# Reshaping a minibinder for a DUF2442 protein

A phenylalanine lies on the strands of our target, a bacterial DUF2442 domain-containing protein, with aliphatic side chains around it and acidic ones farther out. An 82-residue minibinder covers this surface with its first and third helices.

Target sequence: MKIAAVVPLEDHILFVEAEDGSTGVFDLTPYLAAEAFAPLQDHAEFLAVHNGGYFLEWPCGADLSADTIEANLKAVPPDIA

Starting binder: SLRELRLEFIMEIIRVLMRLVRKGASDETLKKAIKDLRKEFEKEFEKIEDEKEREEFVSSMDYIMEQFLEFFLRRARRLRAQ

Predicted starting complex, target first:
Amino acid sequence: MKIAAVVPLEDHILFVEAEDGSTGVFDLTPYLAAEAFAPLQDHAEFLAVHNGGYFLEWPCGADLSADTIEANLKAVPPDIA
Amino acid sequence: SLRELRLEFIMEIIRVLMRLVRKGASDETLKKAIKDLRKEFEKEFEKIEDEKEREEFVSSMDYIMEQFLEFFLRRARRLRAQ
């Protein structure tokens, strides 16, 4: 998966759009217990996410691979109600 | 849980707005869609019995809906400029 856009939301939720147009949400909360990700509990740090295409990264040094995001993304189907 | 409810609302917002952007919806159509979704979500907000939890949840959802409207308006405008 290549990441086309990321939007940080509240409660450590990320909206993620892939280059193929698929979308979903990723919940970062389970990762905050890890030492590398603990600084993201600061909201300003969390908001500073950078899209590296095949990974997301934060100024504190935390990163997430696109493969990890894809495996744990709650995908939004493109279906219409 | 409220966490699961918030995720459900977020997924619905994305689904509705993505569909509209792909159909070439105007800014006014996107704004109306957010208003209509907010009205539908209100029915579920009312089920939150604790007033403080409800107020915090509603504030969070209104912030999130603002962020999504801004994102999809920018995307729709960018696509029209191509």

Structures and outcomes alike come from computer prediction, not from an assay.

That phenylalanine, target F15, initially meets binder I14, F68 and F71. Every substitution below is in the binder, and each mutant is compared with the parent sequence, meaning the best design up to that point.

## I to D at position 14, S to H at position 60

Binder I14, on helix 1, rests against target F15 and V76, while S60, on helix 3, touches target E10. Together, the substitutions reduce predicted affinity, and the parent sequence stays. The mutant cannot be placed reliably on the target, so its contacts are unknown. Burying aspartate is plausibly costly, though histidine may contribute.

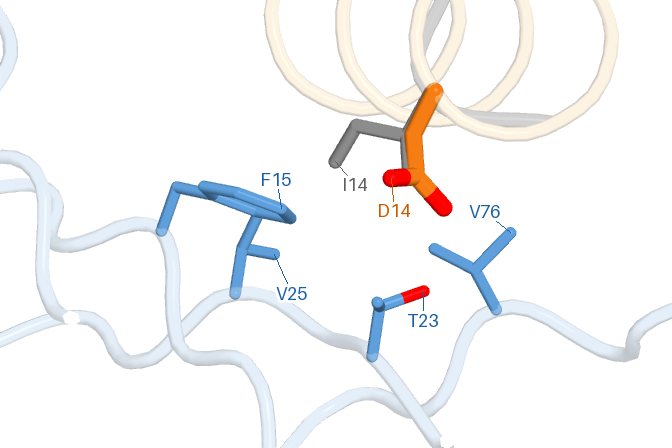
I to D at position 14, laid onto the parent's pose, with the old side chain gray, the new one orange and target F15, T23, V25 and V76 blue. Dashes in these pictures mark polar contacts in a single prediction; only those that persist from model to model count as bonds in the text.

## R to F at position 22

Binder R22, on helix 1, only grazes target P78. With phenylalanine, computed binding is essentially flat, and arginine is retained. The ring reaches target I80, but a contact this peripheral apparently adds little.

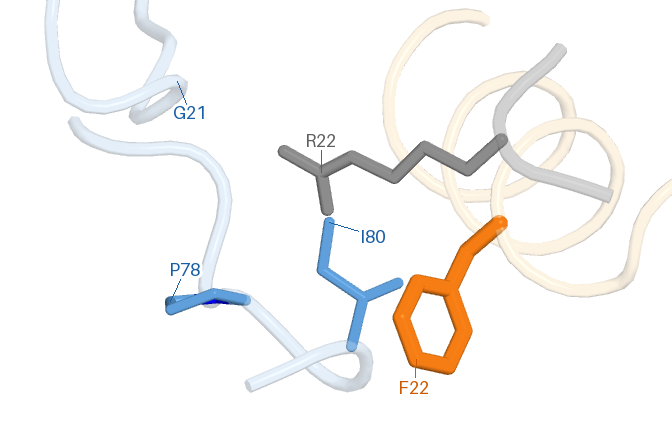
R to F at position 22, with target G21, P78 and I80.

## I to F at position 10, F to Y at position 71

Binder I10, on helix 1, meets target L9 and I13; F71, on helix 3, covers target A5, V7 and F15. The predicted hold is neither tighter nor looser, and neither substitution is kept. Both new rings preserve those contacts. Tyrosine adds a hydrogen bond to target E17, while binder Y63 leaves target E10. Both positions seem to accommodate aromatics.

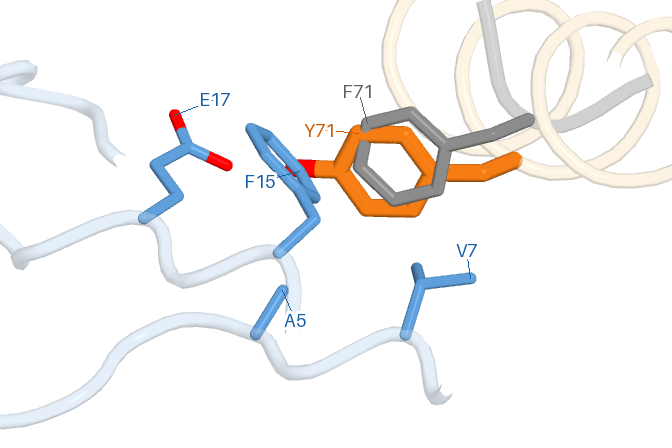
F to Y at position 71, with target A5, V7, F15 and E17.

## R to K at position 3, Y to R at position 63

Binder R3, on helix 1, forms a salt bridge with target D27 and a hydrogen bond to T29. Binder Y63, on helix 3, leans on target E10. This mutant is predicted to bind far better and becomes the parent sequence.

K3 keeps both interactions, lies against target I13 and D11, and engages D11 through a salt bridge and a backbone hydrogen bond. R63 pairs with target E10, and binder Q67 gains a hydrogen bond to the backbone of target P8. A better match to the acidic rim is the likely reason, though the substitutions' separate shares are unknown.

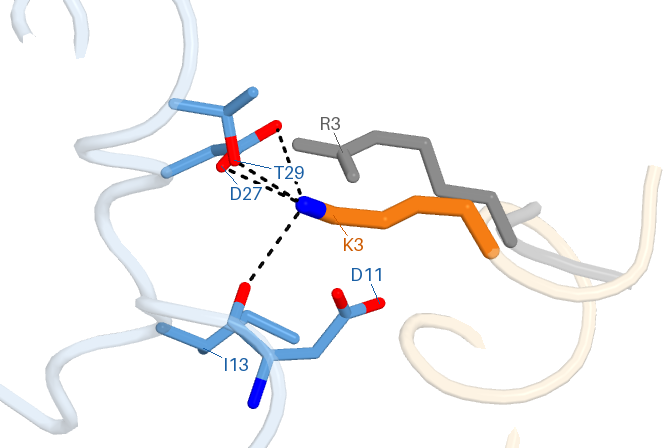
R to K at position 3, with target D11, I13, D27 and T29.

## I to E at position 14

Binder I14 sits against the nonpolar target residues F15 and V76. With glutamate, computed binding is far worse, so isoleucine stays. E14 keeps those neighbours and hydrogen-bonds to target T23, but binder K3, R19 and R22 each lose an interaction. The new bond probably cannot repay stripping water from a carboxylate, which also fits the aspartate mutant.

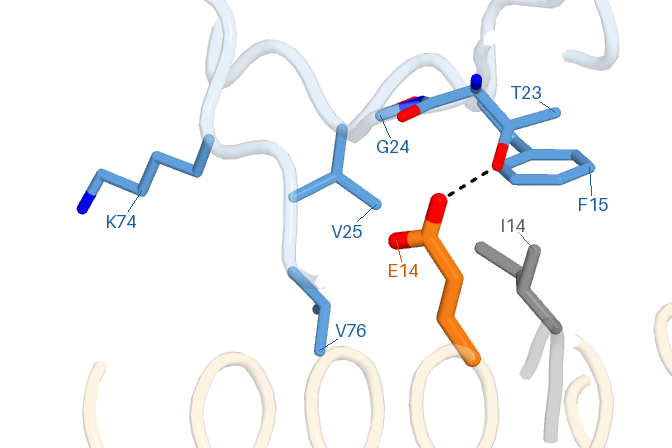
I to E at position 14, with target F15, T23 and V76.

## R to V at position 63

Binder R63 forms a salt bridge with target E10. In the valine mutant, predicted recognition is poorer, and arginine stays. Short and uncharged, valine hardly reaches E10. This single substitution suggests that the charge pair matters.

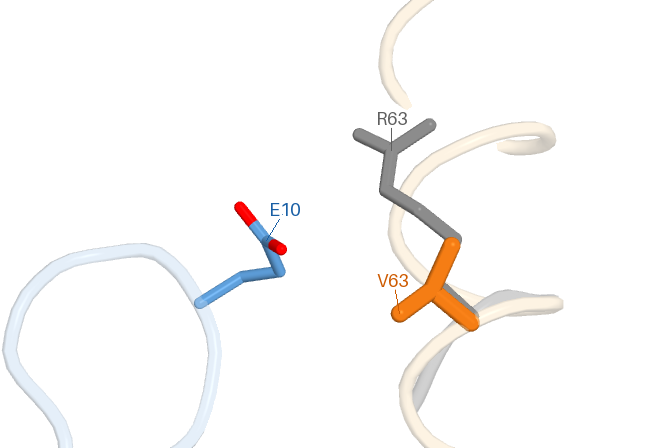
R to V at position 63, with target E10.

## K to Y at position 3, R to N at position 19

Binder K3 engages target D11, I13, D27 and T29; farther along helix 1, R19 pairs with target D79. The substitutions reduce predicted affinity and are dropped. Y3 offers only a hydrogen bond to D27, N19 touches D79 without a salt bridge, and binder I10 leaves target I13. Removing positive charges opposite aspartates probably explains the decline.

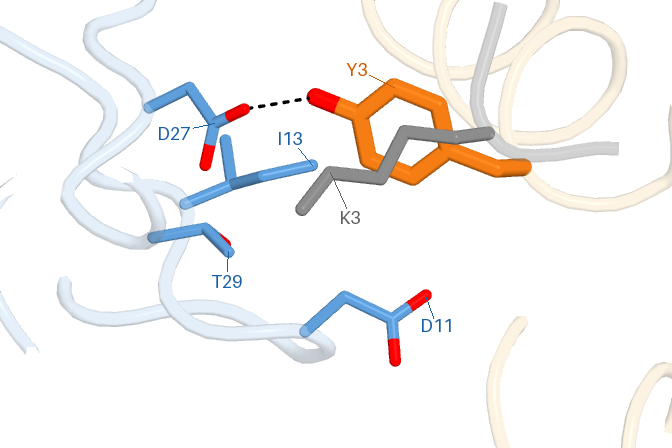
K to Y at position 3, with target D11, I13, D27 and T29.

## I to H at position 64, F to L at position 71

On helix 3, binder I64 touches target L9 and E10, and F71 covers target A5, V7 and F15. The computed outcome is strongly negative for binding, leaving the parent sequence unchanged. No dependable arrangement of the complex emerges. A more polar residue at 64, a smaller one at 71, or both may undermine hydrophobic packing.

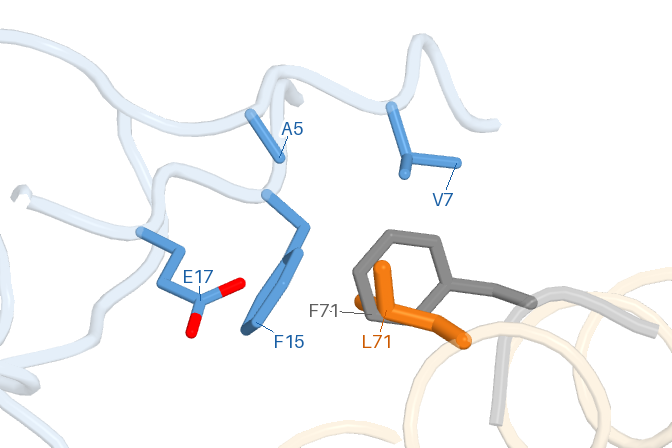
F to L at position 71, with target A5, V7, F15 and E17.

## Q to E at position 67, R to V at position 75

Binder Q67, on helix 3, touches target L9 and hydrogen-bonds to the P8 backbone. Binder R75, on the same helix, pairs with target E17. The predicted hold is much looser, and both substitutions are discarded.

E67 merely brushes target V7, V75 scarcely reaches E17, and several helix 1 contacts shift. Glutamate cannot donate a hydrogen bond as glutamine does, and valine cannot form a salt bridge. Either loss could be responsible.

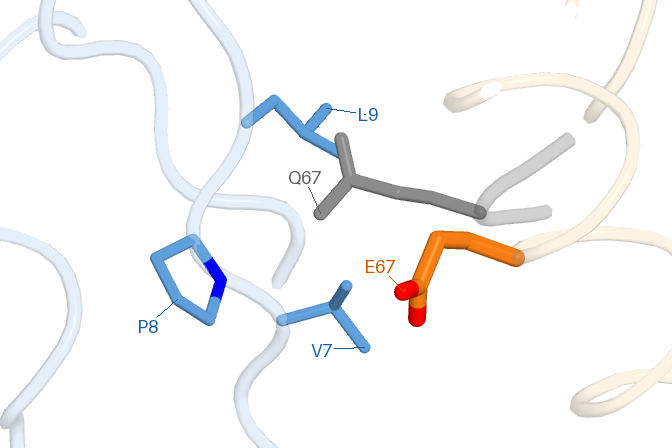
Q to E at position 67, with target V7, P8 and L9.

## S to Q at position 26, R to K at position 75

Binder S26 lies in a loop without lasting target contact, while R75 pairs with target E17. The mutant is predicted to bind better and becomes the parent sequence. Q26 likewise makes no consistent contact, and K75 keeps the salt bridge, so the contacts do not explain the gain.

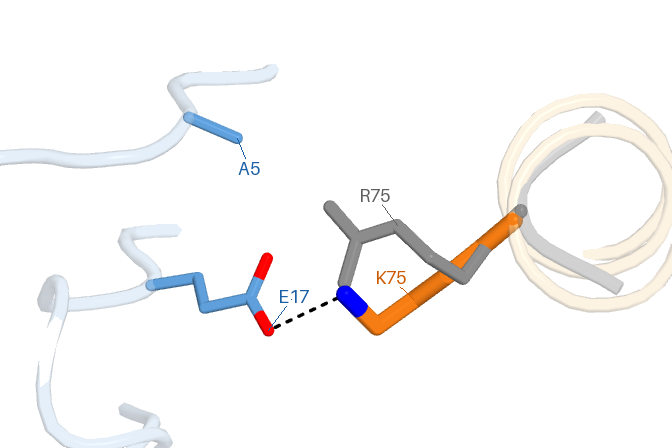
R to K at position 75, with target A5 and E17.

## I to W at position 10, S to K at position 60

Binder I10 meets target L9 and I13, and S60 now hydrogen-bonds to target E10. Computed binding is about equivalent, so the parent sequence stands. W10 touches L9 and hydrogen-bonds to E10, with which K60 forms a salt bridge. However, binder positions 3 and 10 both leave target I13. Gains and losses may cancel.

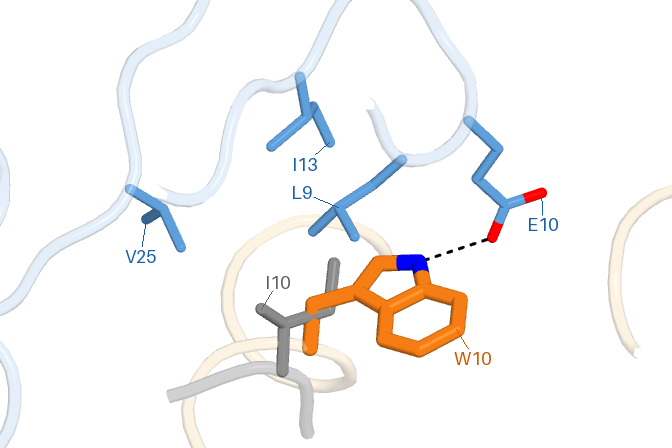
I to W at position 10, with target L9, E10 and I13.

## M to W at position 11, K to R at position 75

Binder M11, on helix 1, nestles among target V25, K74 and V76, while K75 pairs with target E17. Predicted recognition is far poorer, and the mutant is set aside. W11 loses V25, and binder K3, L7 and S60 also lose contacts. Since R75 keeps its salt bridge and served in earlier parents, the bulky indole is the likelier cause, though it is not tested alone.

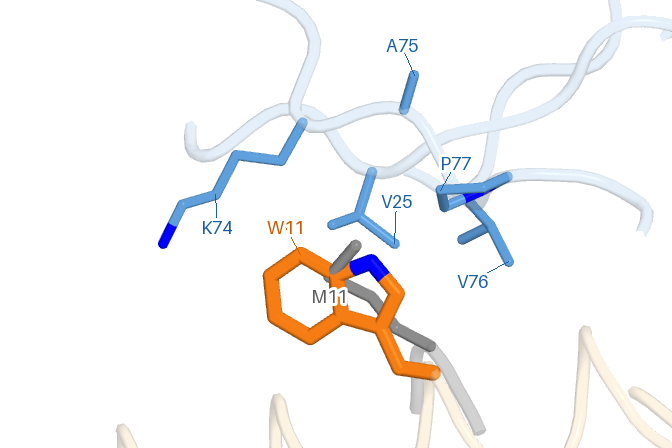
M to W at position 11, with target V25, K74 and V76.

## K to L at position 3, L to F at position 7

Binder K3 makes polar interactions with target D11, D27 and T29; one turn along, L7 touches target I13 and K74. The substitutions sharply reduce predicted affinity and are not kept. L3 only skims D27, while F7 lies against target V25, D27 and K74 and misses I13. Losing lysine's polar network is plausibly costly, and the larger ring may also displace the helix.

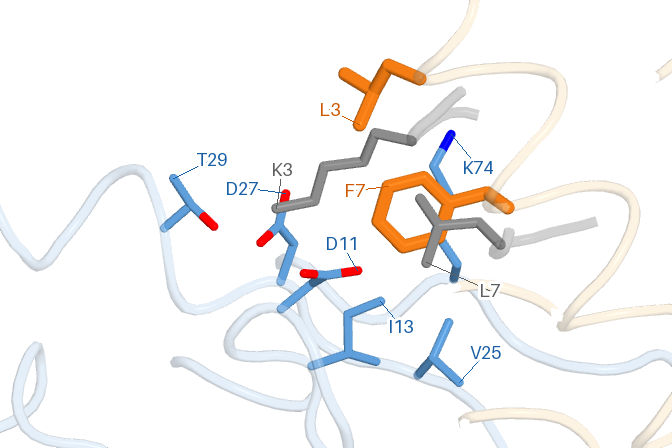
K to L at position 3 and L to F at position 7, with target D11, I13, V25, D27, T29 and K74.

## R to I at position 15

Binder R15, on helix 1, rests on target V76. Computed binding is roughly flat with isoleucine, and arginine remains. I15 still touches V76, although binder L7 and M11 each shed a contact. The charge here appears dispensable.

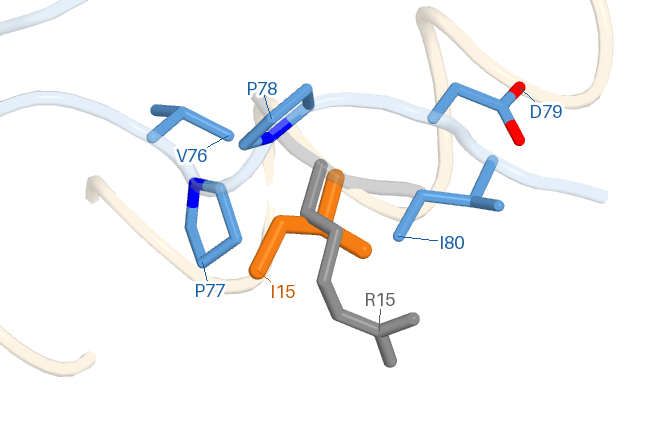
R to I at position 15, with target V76, P77 and D79.

## F to N at position 68, F to E at position 71

Binder F68 and F71 share target F15, with the former also covering target L9 and the latter target A5 and V7. The predicted hold is much looser, so both rings stay. No trustworthy placement of the mutant is available, but polar replacements presumably suit this hydrophobic patch poorly.

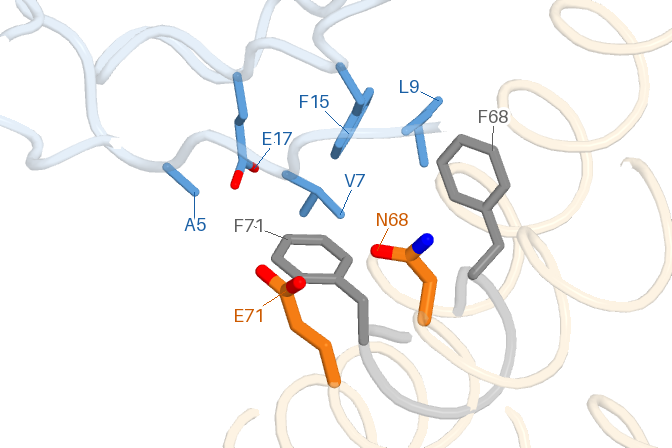
F to N at position 68 and F to E at position 71, laid onto the parent's pose, with target A5, V7, L9 and F15.

## M to Y at position 11, Q to A at position 67

Binder M11 contacts target V25, K74 and V76, and Q67 touches target L9 and bonds to the P8 backbone. The mutant is predicted to bind far worse and is dropped. Y11 loses K74, and A67 loses the hydrogen bond, only grazing target V7 and L9. A rigid ring at 11 and a missing donor at 67 both echo earlier mutants, but their effects cannot be separated.

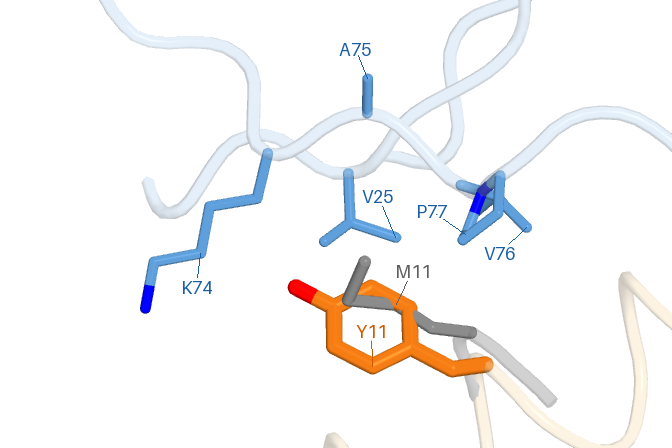
M to Y at position 11, with target V25, K74 and V76.

## R to K at position 6

Binder R6, on helix 1, lies against target D11 and forms a salt bridge with it. Computed binding is better with lysine, and this mutant becomes the parent sequence. K6 keeps the bridge without the close packing. Binder M18 gains contact with target T23, while binder K3 and I64 each lose a contact. The helix may settle differently, but the contacts offer no clear explanation.

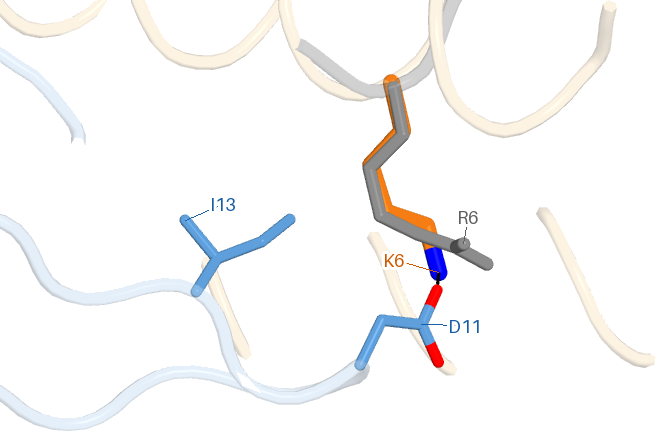
R to K at position 6, with target D11 and I13.

## S to T at position 60, Q to F at position 67

Binder S60 hydrogen-bonds to target E10, and Q67 to the backbone of target P8. Predicted recognition is far poorer, and the parent sequence stands. T60 touches E10 and F67 lies on target V7 and L9, but both hydrogen bonds vanish, and binder F71 leaves target A5. Added nonpolar surface apparently fails to compensate.

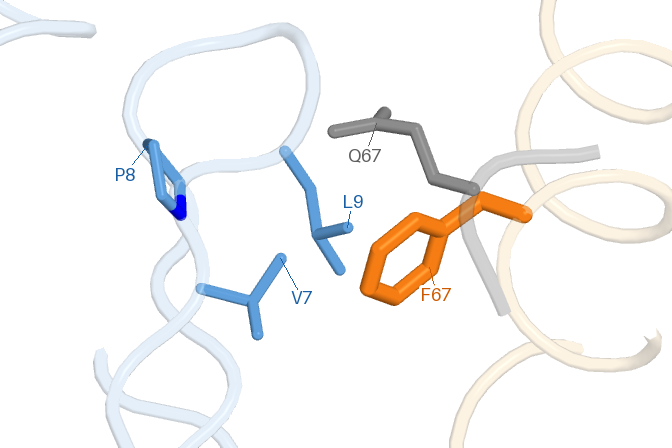
Q to F at position 67, with target V7, P8 and L9.

## What this target wants from a binder

The best design is predicted to bind far better than the start, with a confidently modelled interface. It carries R to K at positions 3, 6 and 75, S to Q at position 26, and Y to R at position 63.

Final binder: SLKELKLEFIMEIIRVLMRLVRKGAQDETLKKAIKDLRKEFEKEFEKIEDEKEREEFVSSMDRIMEQFLEFFLRKARRLRAQ

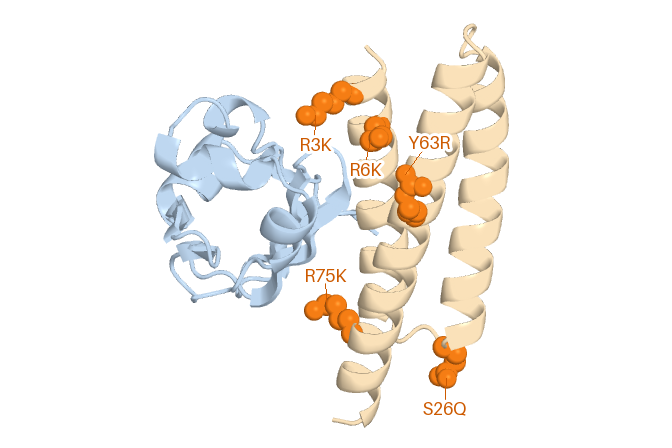
The whole final complex, with the target pale blue, the binder pale orange and side chains that differ from the start as orange spheres.

The predictions favor a hydrophobic centre. Binder L7, I10, M11 and I14 on helix 1, with I64, F68 and F71 on helix 3, cover target F15 and its nonpolar neighbours. Position 14 appears to need a nonpolar side chain. Paired substitutions suggest, less firmly, flexible methionine at 11 and aromatic rings at 68 and 71. Positions 10, 15 and 22 tolerate the replacements tried.

Around that centre, the predictions favor positive charges facing the target's acids: binder K3 at target D27, K6 at D11, R63 at E10 and K75 at E17. Lysine appears in place of arginine at three of these positions, but only at 6 is its advantage isolated. Glutamine at binder position 67 supplies a hydrogen bond to the target backbone, and every mutant replacing it fares far worse, always alongside another substitution.

The predictions argue against carboxylates in the hydrophobic centre, bulky rings at 11, uncharged residues at 3 or 63, and giving up the hydrogen bond donor at 67.